Biochemist: The target is a DUF3168 domain-containing protein from Bacillales: MIDLKPEIRQALLNNAALVSLLGGQKIWPEVAPDGTPEPYVTFFELVNVDELYADDQAHGSEIHFQVDVWSKGNTGPIAVEVNKTMETLGFYRTGAVDLYEDDTKTYHKALRYKINLEKE

The starting antibody Fv, with its heavy chain (HC) and light chain (LC) each numbered sequentially, is: VH: EVQLVQSGAEVKKPGASVKVSCKASGYTFTDYIIHWVRQAPGQGLEWIGGINLILRSTIYRRKFQGRVTMTADTSTSTVYMELSSLRSEDTAVYYCARLDPGRFDYWGQGTLVTVSS VL: DVQVTQSPSSLSASVGDRVTITCRSSQSIYDELTSNYLSWYLHKPGKAPQLLIYEGSKRASGVPDRFSGSGSGTDFTLTISSLQPEDFATYYCMQFRPGRATFGQGTKVEIK

Predicted structure:
Amino acid sequence: MIDLKPEIRQALLNNAALVSLLGGQKIWPEVAPDGTPEPYVTFFELVNVDELYADDQAHGSEIHFQVDVWSKGNTGPIAVEVNKTMETLGFYRTGAVDLYEDDTKTYHKALRYKINLEKE
Amino acid sequence: EVQLVQSGAEVKKPGASVKVSCKASGYTFTDYIIHWVRQAPGQGLEWIGGINLILRSTIYRRKFQGRVTMTADTSTSTVYMELSSLRSEDTAVYYCARLDPGRFDYWGQGTLVTVSS
Amino acid sequence: DVQVTQSPSSLSASVGDRVTITCRSSQSIYDELTSNYLSWYLHKPGKAPQLLIYEGSKRASGVPDRFSGSGSGTDFTLTISSLQPEDFATYYCMQFRPGRATFGQGTKVEIK
């Protein structure tokens, strides 16, 4: 089972435009630390399954991620930079949805991605 | 500052294999993706595939699937492309190129591979 | 699969001429979140390709301002506003999509 979270985090951190829009290295797996000021990014793995078969053996994995943008302002510019990094890595975007968290008064954009990786 | 330096020209017979190297310098090697592109005489640029040093994965154009292998040695900051079962139409200049979002920003100098009997 | 077609295949022009090359992709690469991943390259015999324009219209570092790119969706244009002797070369567009690249067939610009 391939764990891509460290690599995705590092790739997102290496996007200087993204880090500038966030006002820091505010990118975390699953949940941000308590008290993290907006804007920030979180991401998590949705699905990681073997799906490429030949000769009754699995030859690869289909991996799905969600990347969440949290902001008191416009999520759009941040989402564009997230998308650049994810697509450069080879992820296809499978969905995007705008949400509003009424209890925290926070705009939230959820971006979903998939990639198929073959076993080496 | 950023440089991609490729190995020298090769002459091969049909059916052999060739392994071309591309040594990177001037940046953090494992933070980037390297692709390979070739140009046969009188032809345009043709994409072969890429090695993703971030995700430790490869992707190959279907035409080359089964004949091409891309590898890397992080200790020497070098990527390799090996093309097997060579044919005369594989005669080309082979380039490595660094991917930066949606573009190839730095290229190696090219490696001429000649396949002849 | 994505098809990328350039027009014309070749042209002859004099120094000082305005030159326009077009690139058409069989699939749109633009939406509200995706930047245009269409880039233009200059290639001379015996030299490595050189990036000129990326994201449809952005000039790469060190590229003279006589080179400009425009377009979106499926139709893109490279313009050389005043052709110089060093601009004699073959020009390629390239469409990037996640993990993959497709080059146009090239446009050879010959200087009279």
């Amino acid at each position: 089972m391939i764990d891509l979270k460290p690599e995705i985090r590092q790739a997102l951190l290496n996007n200087a435009a993204l880090v500038s829009l966030l006002g820091g290295q505010k990118i975390w797996p699953e949940v941000a630390p308590d008290g993290t000021p907006e804007p920030y990014v979180t991401f998590f793995e949705l699905v990681n399954v073997d799906e490429l078969y030949a000769d009754d053996q699995a030859h690869g994995s289909e991996i799905h991620f969600q990347v969440d943008v949290w902001s008191k302002g416009n999520t759009g510019p941040i989402a564009v930079e997230v998308n650049k990094t994810m697509e450069t890595l080879g992820f296809y975007r499978t969905g995007a949805v705008d949400l509003y968290e009424d209890d925290t008064k926070t705009y939230h954009k959820a971006l979903r991605y998939k990639i198929n990786l073959e076993k080496e | 500052e950023v440089q991609l330096v490729q190995s020298g020209a090769e002459v091969k017979k049909p059916g052999a294999s060739v392994k071309v190297s591309c040594k990177a310098s001037g940046y953090t090697f494992t933070d980037y993706i390297i692709h390979w592109v070739r140009q046969a005489p009188g032809q345009g640029l043709e994409w072969i595939g890429g090695i993703n040093l971030i995700l430790r994965s490869t992707i190959y154009r279907r035409k080359f699937q089964g004949r091409v292998t891309m590898t890397a040695d992080t200790s020497t900051s070098t990527v390799y492309m090996e093309l097997s079962s060579l044919r005369s139409e594989d005669t080309a200049v082979y380039y490595c190129a660094r991917l930066d979002p949606g573009r190839f920003d730095y290229w190696g100098q090219g490696t001429l591979v000649t396949v002849s009997s | 699969d994505v098809q990328v077609t350039q027009s014309p295949s070749s042209l002859s022009a004099s120094v000082g001429d305005r030159v326009t090359i077009t690139c058409r992709s069989s699939q749109s690469i633009y939406d509200e979140l995706t930047s245009n991943y269409l880039s233009w390259y200059l290639h001379k015999p015996g030299k490595a390709p050189q990036l000129l324009i990326y994201e449809g219209s952005k000039r790469a570092s060190g590229v003279p301002d006589r080179f400009s790119g425009s377009g979106s969706g499926t139709d893109f244009t490279l313009t050389i506003s005043s052709l110089q002797p060093e601009d004699f070369a073959t020009y390629y567009c390239m469409q990037f999509r996640p993990g993959r690249a497709t080059f146009g067939q090239g446009t050879k610009v010959e200087i009279k």

Structural biologist: All structures and effects on binding here are computed predictions, with nothing measured in an assay.

Biochemist: The first round is LC Tyr37Arg. What happens?

Structural biologist: It comes out far behind the start in the prediction. The tyrosine lies against target Glu87 and hydrogen-bonds to it. Arginine might seem a natural partner for glutamate, but the variant cannot be placed reliably, suggesting that charge cannot replace the ring's fit.

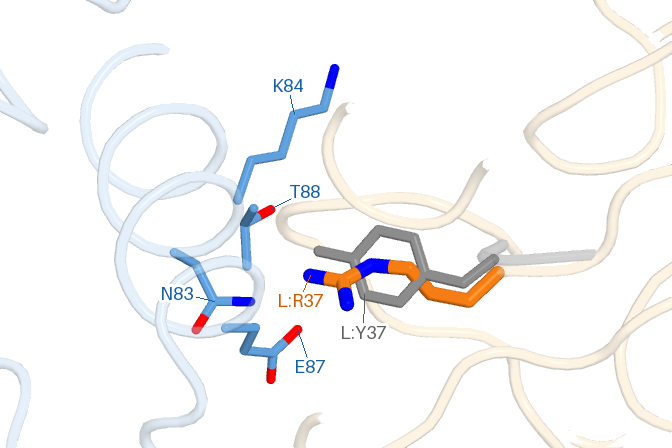
LC Tyr37Arg overlaid on the earlier pose, with the old side chain gray, the new one orange, and target Asn83, Lys84, Glu87 and Thr88 blue. Throughout, dashed lines are the polar contacts of just the one model drawn; the description keeps to bonds found in a majority of the models.

Biochemist: What about HC Pro101His?

Structural biologist: It is expected to help, and becomes the best design so far. Proline, in CDR-H3, only grazes target Thr88. Histidine reaches target Asn15, Lys84 and Thr85 and hydrogen-bonds to Thr85, so the gain probably comes from covering more of that helix.

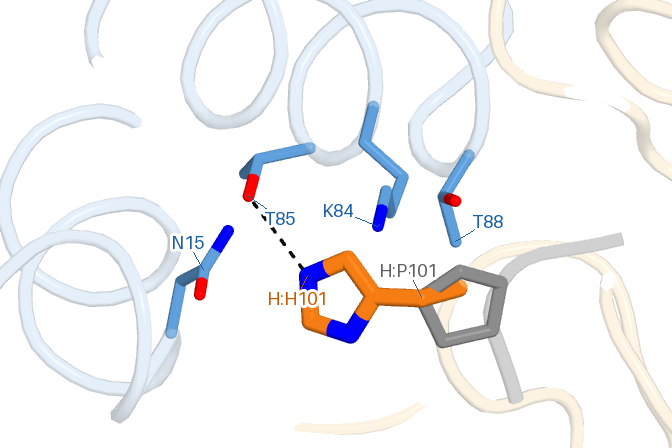
HC Pro101His with target Asn15, Lys84, Thr85 and Thr88.

Biochemist: And HC His101Gly, HC Gly102Leu and LC Tyr30Ser together?

Structural biologist: They come out about level and are not kept. Glycine gives up the histidine's contacts, while HC Leu102 settles against target Lys84 and Glu87, perhaps compensating. Neither residue at LC 30 contacts the target consistently.

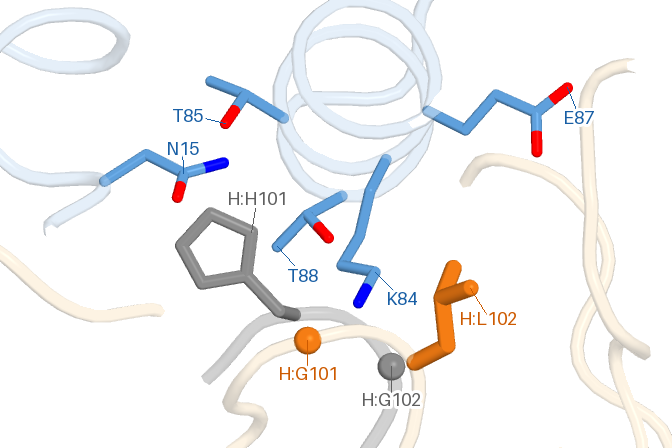
HC His101Gly and Gly102Leu with target Asn15, Lys84, Thr85, Glu87 and Thr88.

Biochemist: What does LC Ile29Tyr do?

Structural biologist: Predicted binding is essentially unchanged, so it is set aside. The isoleucine, in CDR-L1, has no lasting contact, whereas tyrosine hydrogen-bonds to target Glu87. That bond may only repay the cost of taking both groups out of water.

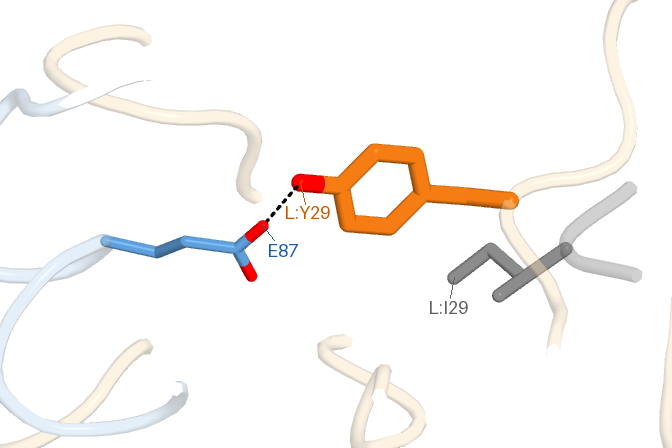
LC Ile29Tyr with target Glu87.

Biochemist: How does HC Ile54Asp fare?

Structural biologist: It gives a much poorer predicted binder than the best design so far. This CDR-H2 isoleucine rests against target Glu7 and Leu89, and with aspartate no dependable binding arrangement emerges. A carboxylate is probably unwelcome beside both a hydrophobic side chain and another acid.

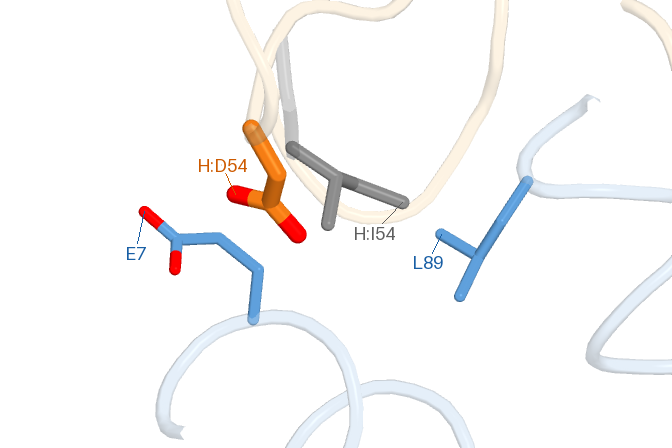
HC Ile54Asp with target Glu7 and Leu89.

Biochemist: And HC Arg56Asn, in the same loop?

Structural biologist: The prediction is about even, and arginine stays. Asparagine loses the salt bridge to target Glu7, and HC Ile54 also loses touch with that residue. The contacts with Glu7 appear to contribute little.

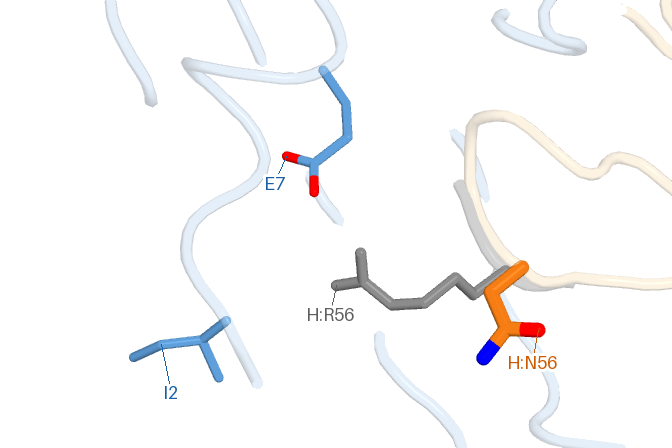
HC Arg56Asn with target Ile2 and Glu7.

Biochemist: What comes of LC Gly99Val?

Structural biologist: It comes out ahead in the prediction and joins HC His101 in the best design so far. The contacts do not explain why. Glycine, in CDR-L3, brushes target Glu87 and Gly90, valine only brushes Gly90, and some packing on target Glu87 and Thr88 is lost elsewhere.

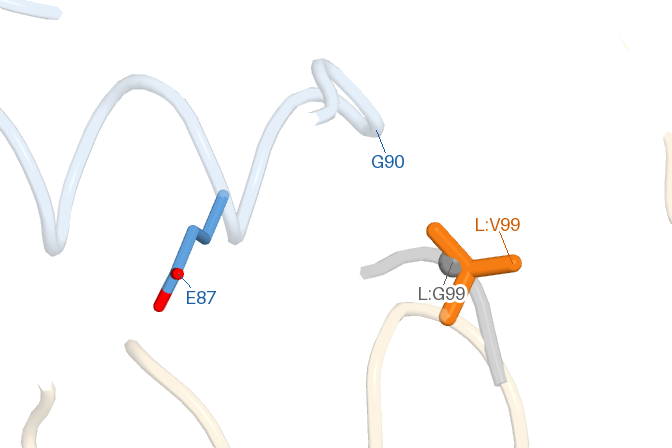
LC Gly99Val with target Glu87 and Gly90.

Biochemist: The next round combines HC Leu55Pro, HC Ser57Thr and LC Leu33Trp. How does it compare?

Structural biologist: It is expected to hurt badly and is dropped. Beforehand, HC Leu55 sits against target Leu4 and Leu89, and HC Ser57 skims target Leu117. LC Leu33 nestles among target Ala79, Arg93 and Lys109, its backbone hydrogen-bonded to target Asn83. The variant has no trustworthy placement. Proline could distort CDR-H2, or tryptophan could be too bulky, but no single change can be blamed.

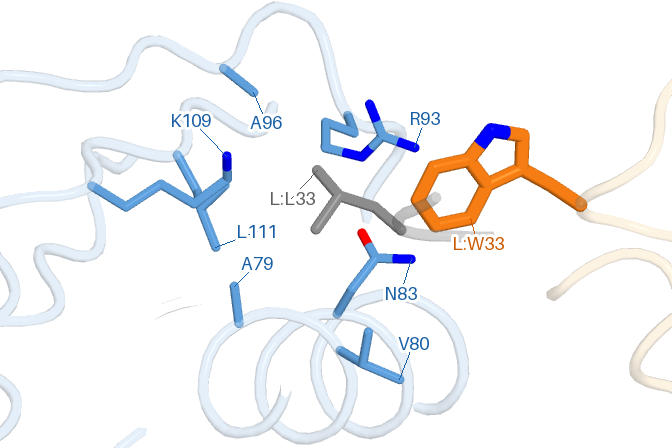
LC Leu33Trp overlaid on the earlier pose, with target residues including Ala79, Asn83, Arg93 and Lys109.

Biochemist: What about HC His101Ala?

Structural biologist: It falls behind in the prediction, so histidine stays. Alanine still touches target Lys84 but loses both the packing and the hydrogen bond with target Thr85. A methyl group seems too short to cover this patch by itself.

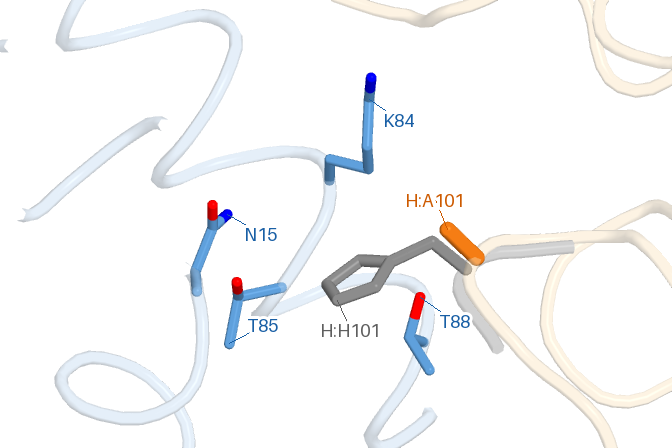
HC His101Ala with target Asn15, Lys84, Thr85 and Thr88.

Biochemist: And HC Asn52Tyr with HC His101Arg and LC Leu33Val?

Structural biologist: That is a far poorer predicted binder, and it is not kept. HC Tyr52 lies against target Leu89 and Gly90 but lacks asparagine's hydrogen bond to the Leu89 backbone. HC Arg101 loses target Thr85 and brings positive charge beside target Lys84. LC Val33 keeps target Arg93 but trades Ala79 and Lys109 for Val80, and touches Asn83 without the backbone hydrogen bond. The antibody also shifts. Repulsion and lost hydrogen bonds are plausible causes, though their effects cannot be separated.

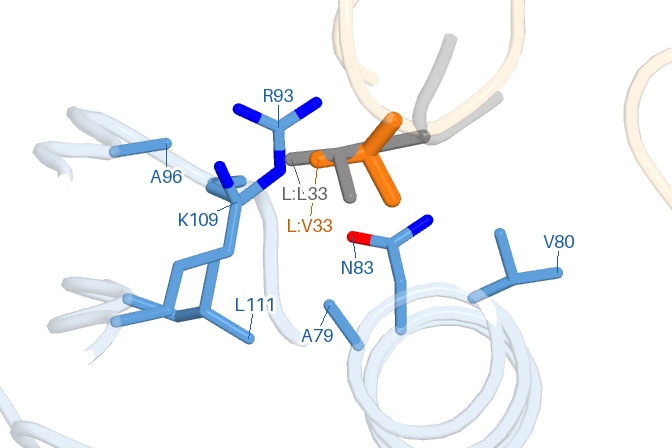
LC Leu33Val with target residues including Ala79, Val80, Asn83, Arg93 and Lys109.

Biochemist: How do HC Ile33Phe, HC Leu55His and LC Tyr37Asn do together?

Structural biologist: They come out far behind in the prediction and are discarded. HC Ile33 normally meets target Thr88, HC Leu55 meets target Leu4 and Leu89, and LC Tyr37 hydrogen-bonds to target Glu87. No convincing complex emerges for the variant. Crowding by phenylalanine, histidine's polarity and asparagine's shorter reach could each contribute.

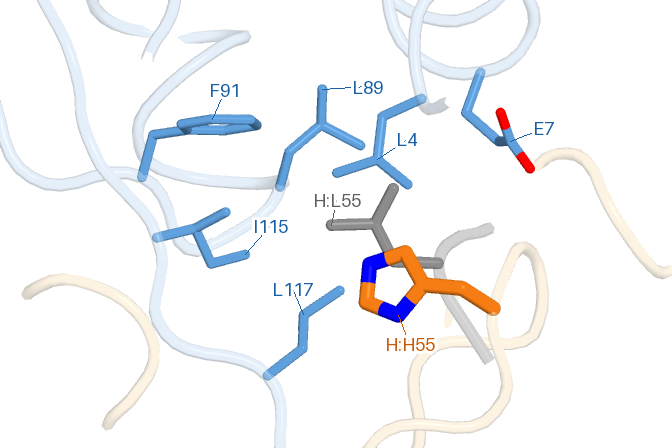
HC Leu55His with target residues including Leu4, Leu89, Phe91 and Leu117.

Biochemist: What about LC Thr34Tyr, LC Glu55Gln and LC Val99His?

Structural biologist: The combination is expected to hurt greatly, leaving the best design so far unchanged. Tyrosine loses threonine's hydrogen bond to target Arg93, and glutamine loses the salt bridge to target Lys84. Histidine gains hydrogen bonds to the target backbone at Gly90 and Phe91 and leans on Phe91 and Tyr92. But the antibody moves, and HC contacts with target Asn14, Thr85 and Thr88 are lost. The new contacts apparently cannot offset the losses.

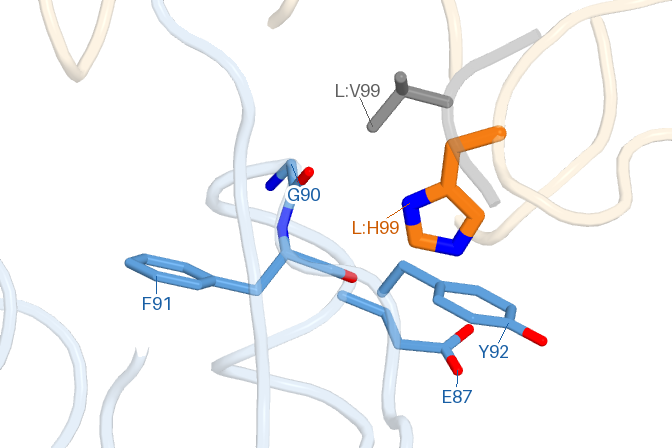
LC Val99His, with the earlier binder overlaid on the new pose, near target Glu87, Gly90, Phe91 and Tyr92.

Biochemist: And LC Thr34Glu alone?

Structural biologist: It makes a poorer predicted binder, so threonine stays. Glutamate could in principle pair with target Arg93, but it finds no stable partner. The threonine's hydrogen bond to Arg93 disappears, as does the contact of LC Ser35 with target Lys84, which may account for the decline.

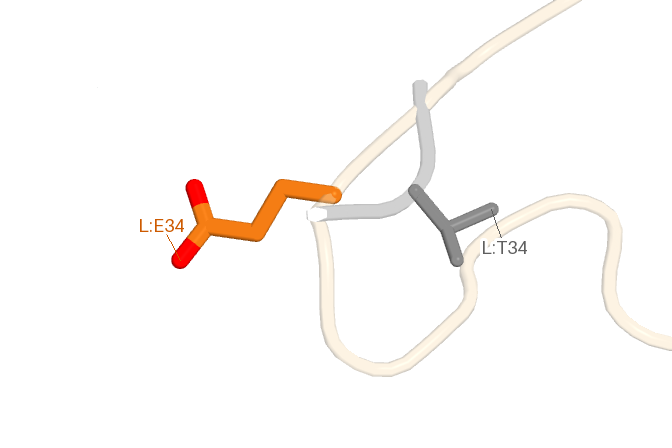
LC Thr34Glu, with the earlier binder overlaid on the new pose and no target residue near enough to draw.

Biochemist: What happens with HC His101Leu, HC Gly102Ile and LC Ile29Tyr?

Structural biologist: They give a better predicted binder, now the best design so far. HC Leu101 covers target Asn15, Lys84 and Thr85 without histidine's hydrogen bond. Where glycine only grazes target Thr88, HC Ile102 makes a backbone hydrogen bond to it and presses against Lys84. LC Tyr29 both lies against target Glu87 and hydrogen-bonds to it. Since that tyrosine makes little difference alone in an earlier round, the CDR-H3 pair is the likelier source of the gain, though this round does not isolate it.

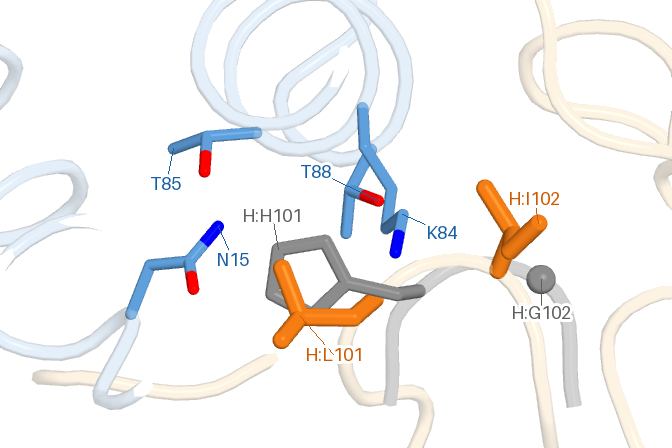
HC His101Leu and Gly102Ile with target Asn15, Lys84, Thr85 and Thr88.

Biochemist: How does LC Glu55Ile compare?

Structural biologist: It lands far behind in the prediction, and glutamate stays. Both side chains touch target Lys84 from CDR-L2, but only glutamate forms a salt bridge. Its charge probably matters all the more because LC Lys58 also sits near Lys84.

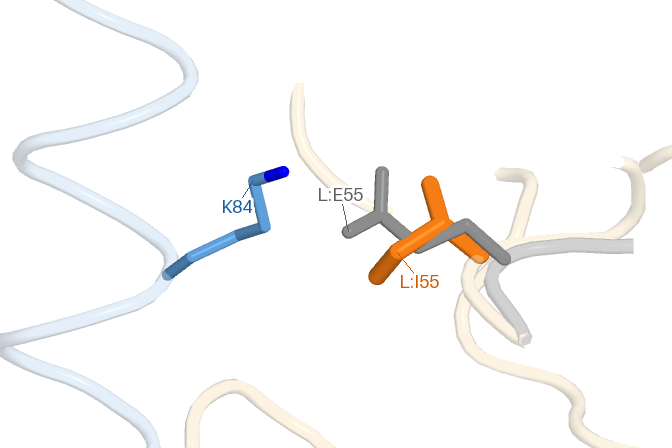
LC Glu55Ile with target Lys84.

Biochemist: And LC Tyr29Phe?

Structural biologist: It is about level in the prediction, so tyrosine is retained. Without the hydroxyl, the ring loses its hold on target Glu87, while elsewhere HC Arg56 gains a salt bridge to target Glu7. The tyrosine's hydrogen bond again looks dispensable.

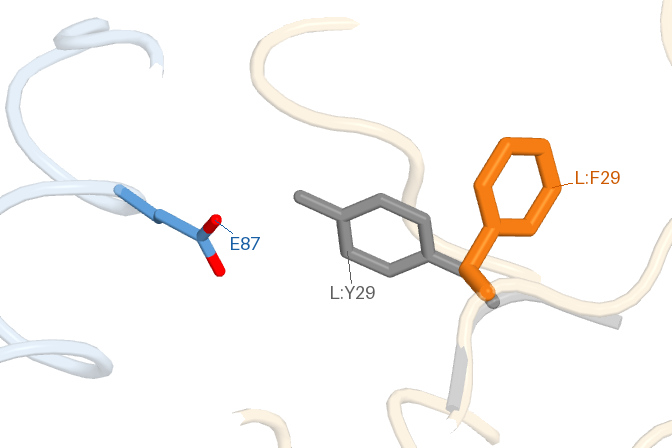
LC Tyr29Phe with target Glu87.

Biochemist: Which design is best overall?

Structural biologist: The one carrying HC Pro101Leu, HC Gly102Ile, LC Ile29Tyr and LC Gly99Val relative to the start. It is a far better predicted binder than the starting design, with a confidently modelled interface. Its sequence is: VH: EVQLVQSGAEVKKPGASVKVSCKASGYTFTDYIIHWVRQAPGQGLEWIGGINLILRSTIYRRKFQGRVTMTADTSTSTVYMELSSLRSEDTAVYYCARLDLIRFDYWGQGTLVTVSS VL: DVQVTQSPSSLSASVGDRVTITCRSSQSYYDELTSNYLSWYLHKPGKAPQLLIYEGSKRASGVPDRFSGSGSGTDFTLTISSLQPEDFATYYCMQFRPVRATFGQGTKVEIK

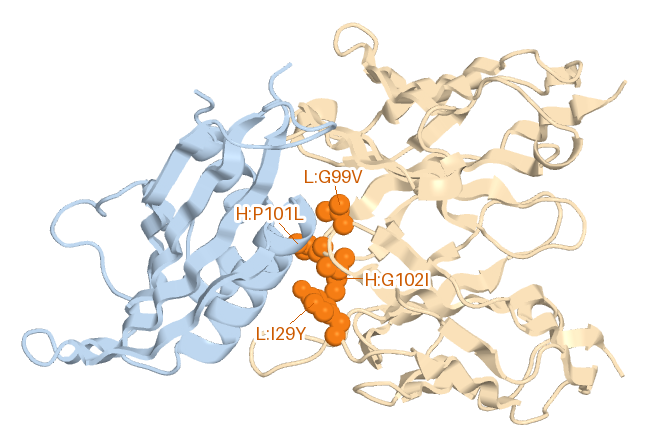
The whole final complex, with the target pale blue, the binder pale orange and side chains that differ from the start as orange spheres.

Biochemist: So what does this target want from a binder?

Structural biologist: The predictions favor close coverage of the target helix bearing Lys84, Thr85, Glu87 and Thr88. That means substantial uncharged side chains in CDR-H3, either histidine at HC 101 or leucine there with isoleucine at HC 102, while HC Ile33 and HC Leu99 cover target Thr88. They also favor glutamate at LC 55 for target Lys84 and tyrosine at LC 37 for target Glu87.

Around that core, hydrophobic HC Ile54 and HC Leu55 meet target Leu89, whose backbone hydrogen-bonds to HC Asn52, and LC Asp31 and LC Leu33 engage target Arg93. Of these, only HC Ile54 is tested alone. Threonine is preferred to glutamate at LC 34, and valine to glycine at LC 99, while HC 56 and LC 29 look tolerant.

The predictions argue against an acid at HC 54, arginine at LC 37, losing the charge at LC 55, or shrinking HC 101 with nothing to compensate. They favor side chains that fit the surface and preserve the Lys84 salt bridge over ones that merely offer another polar contact.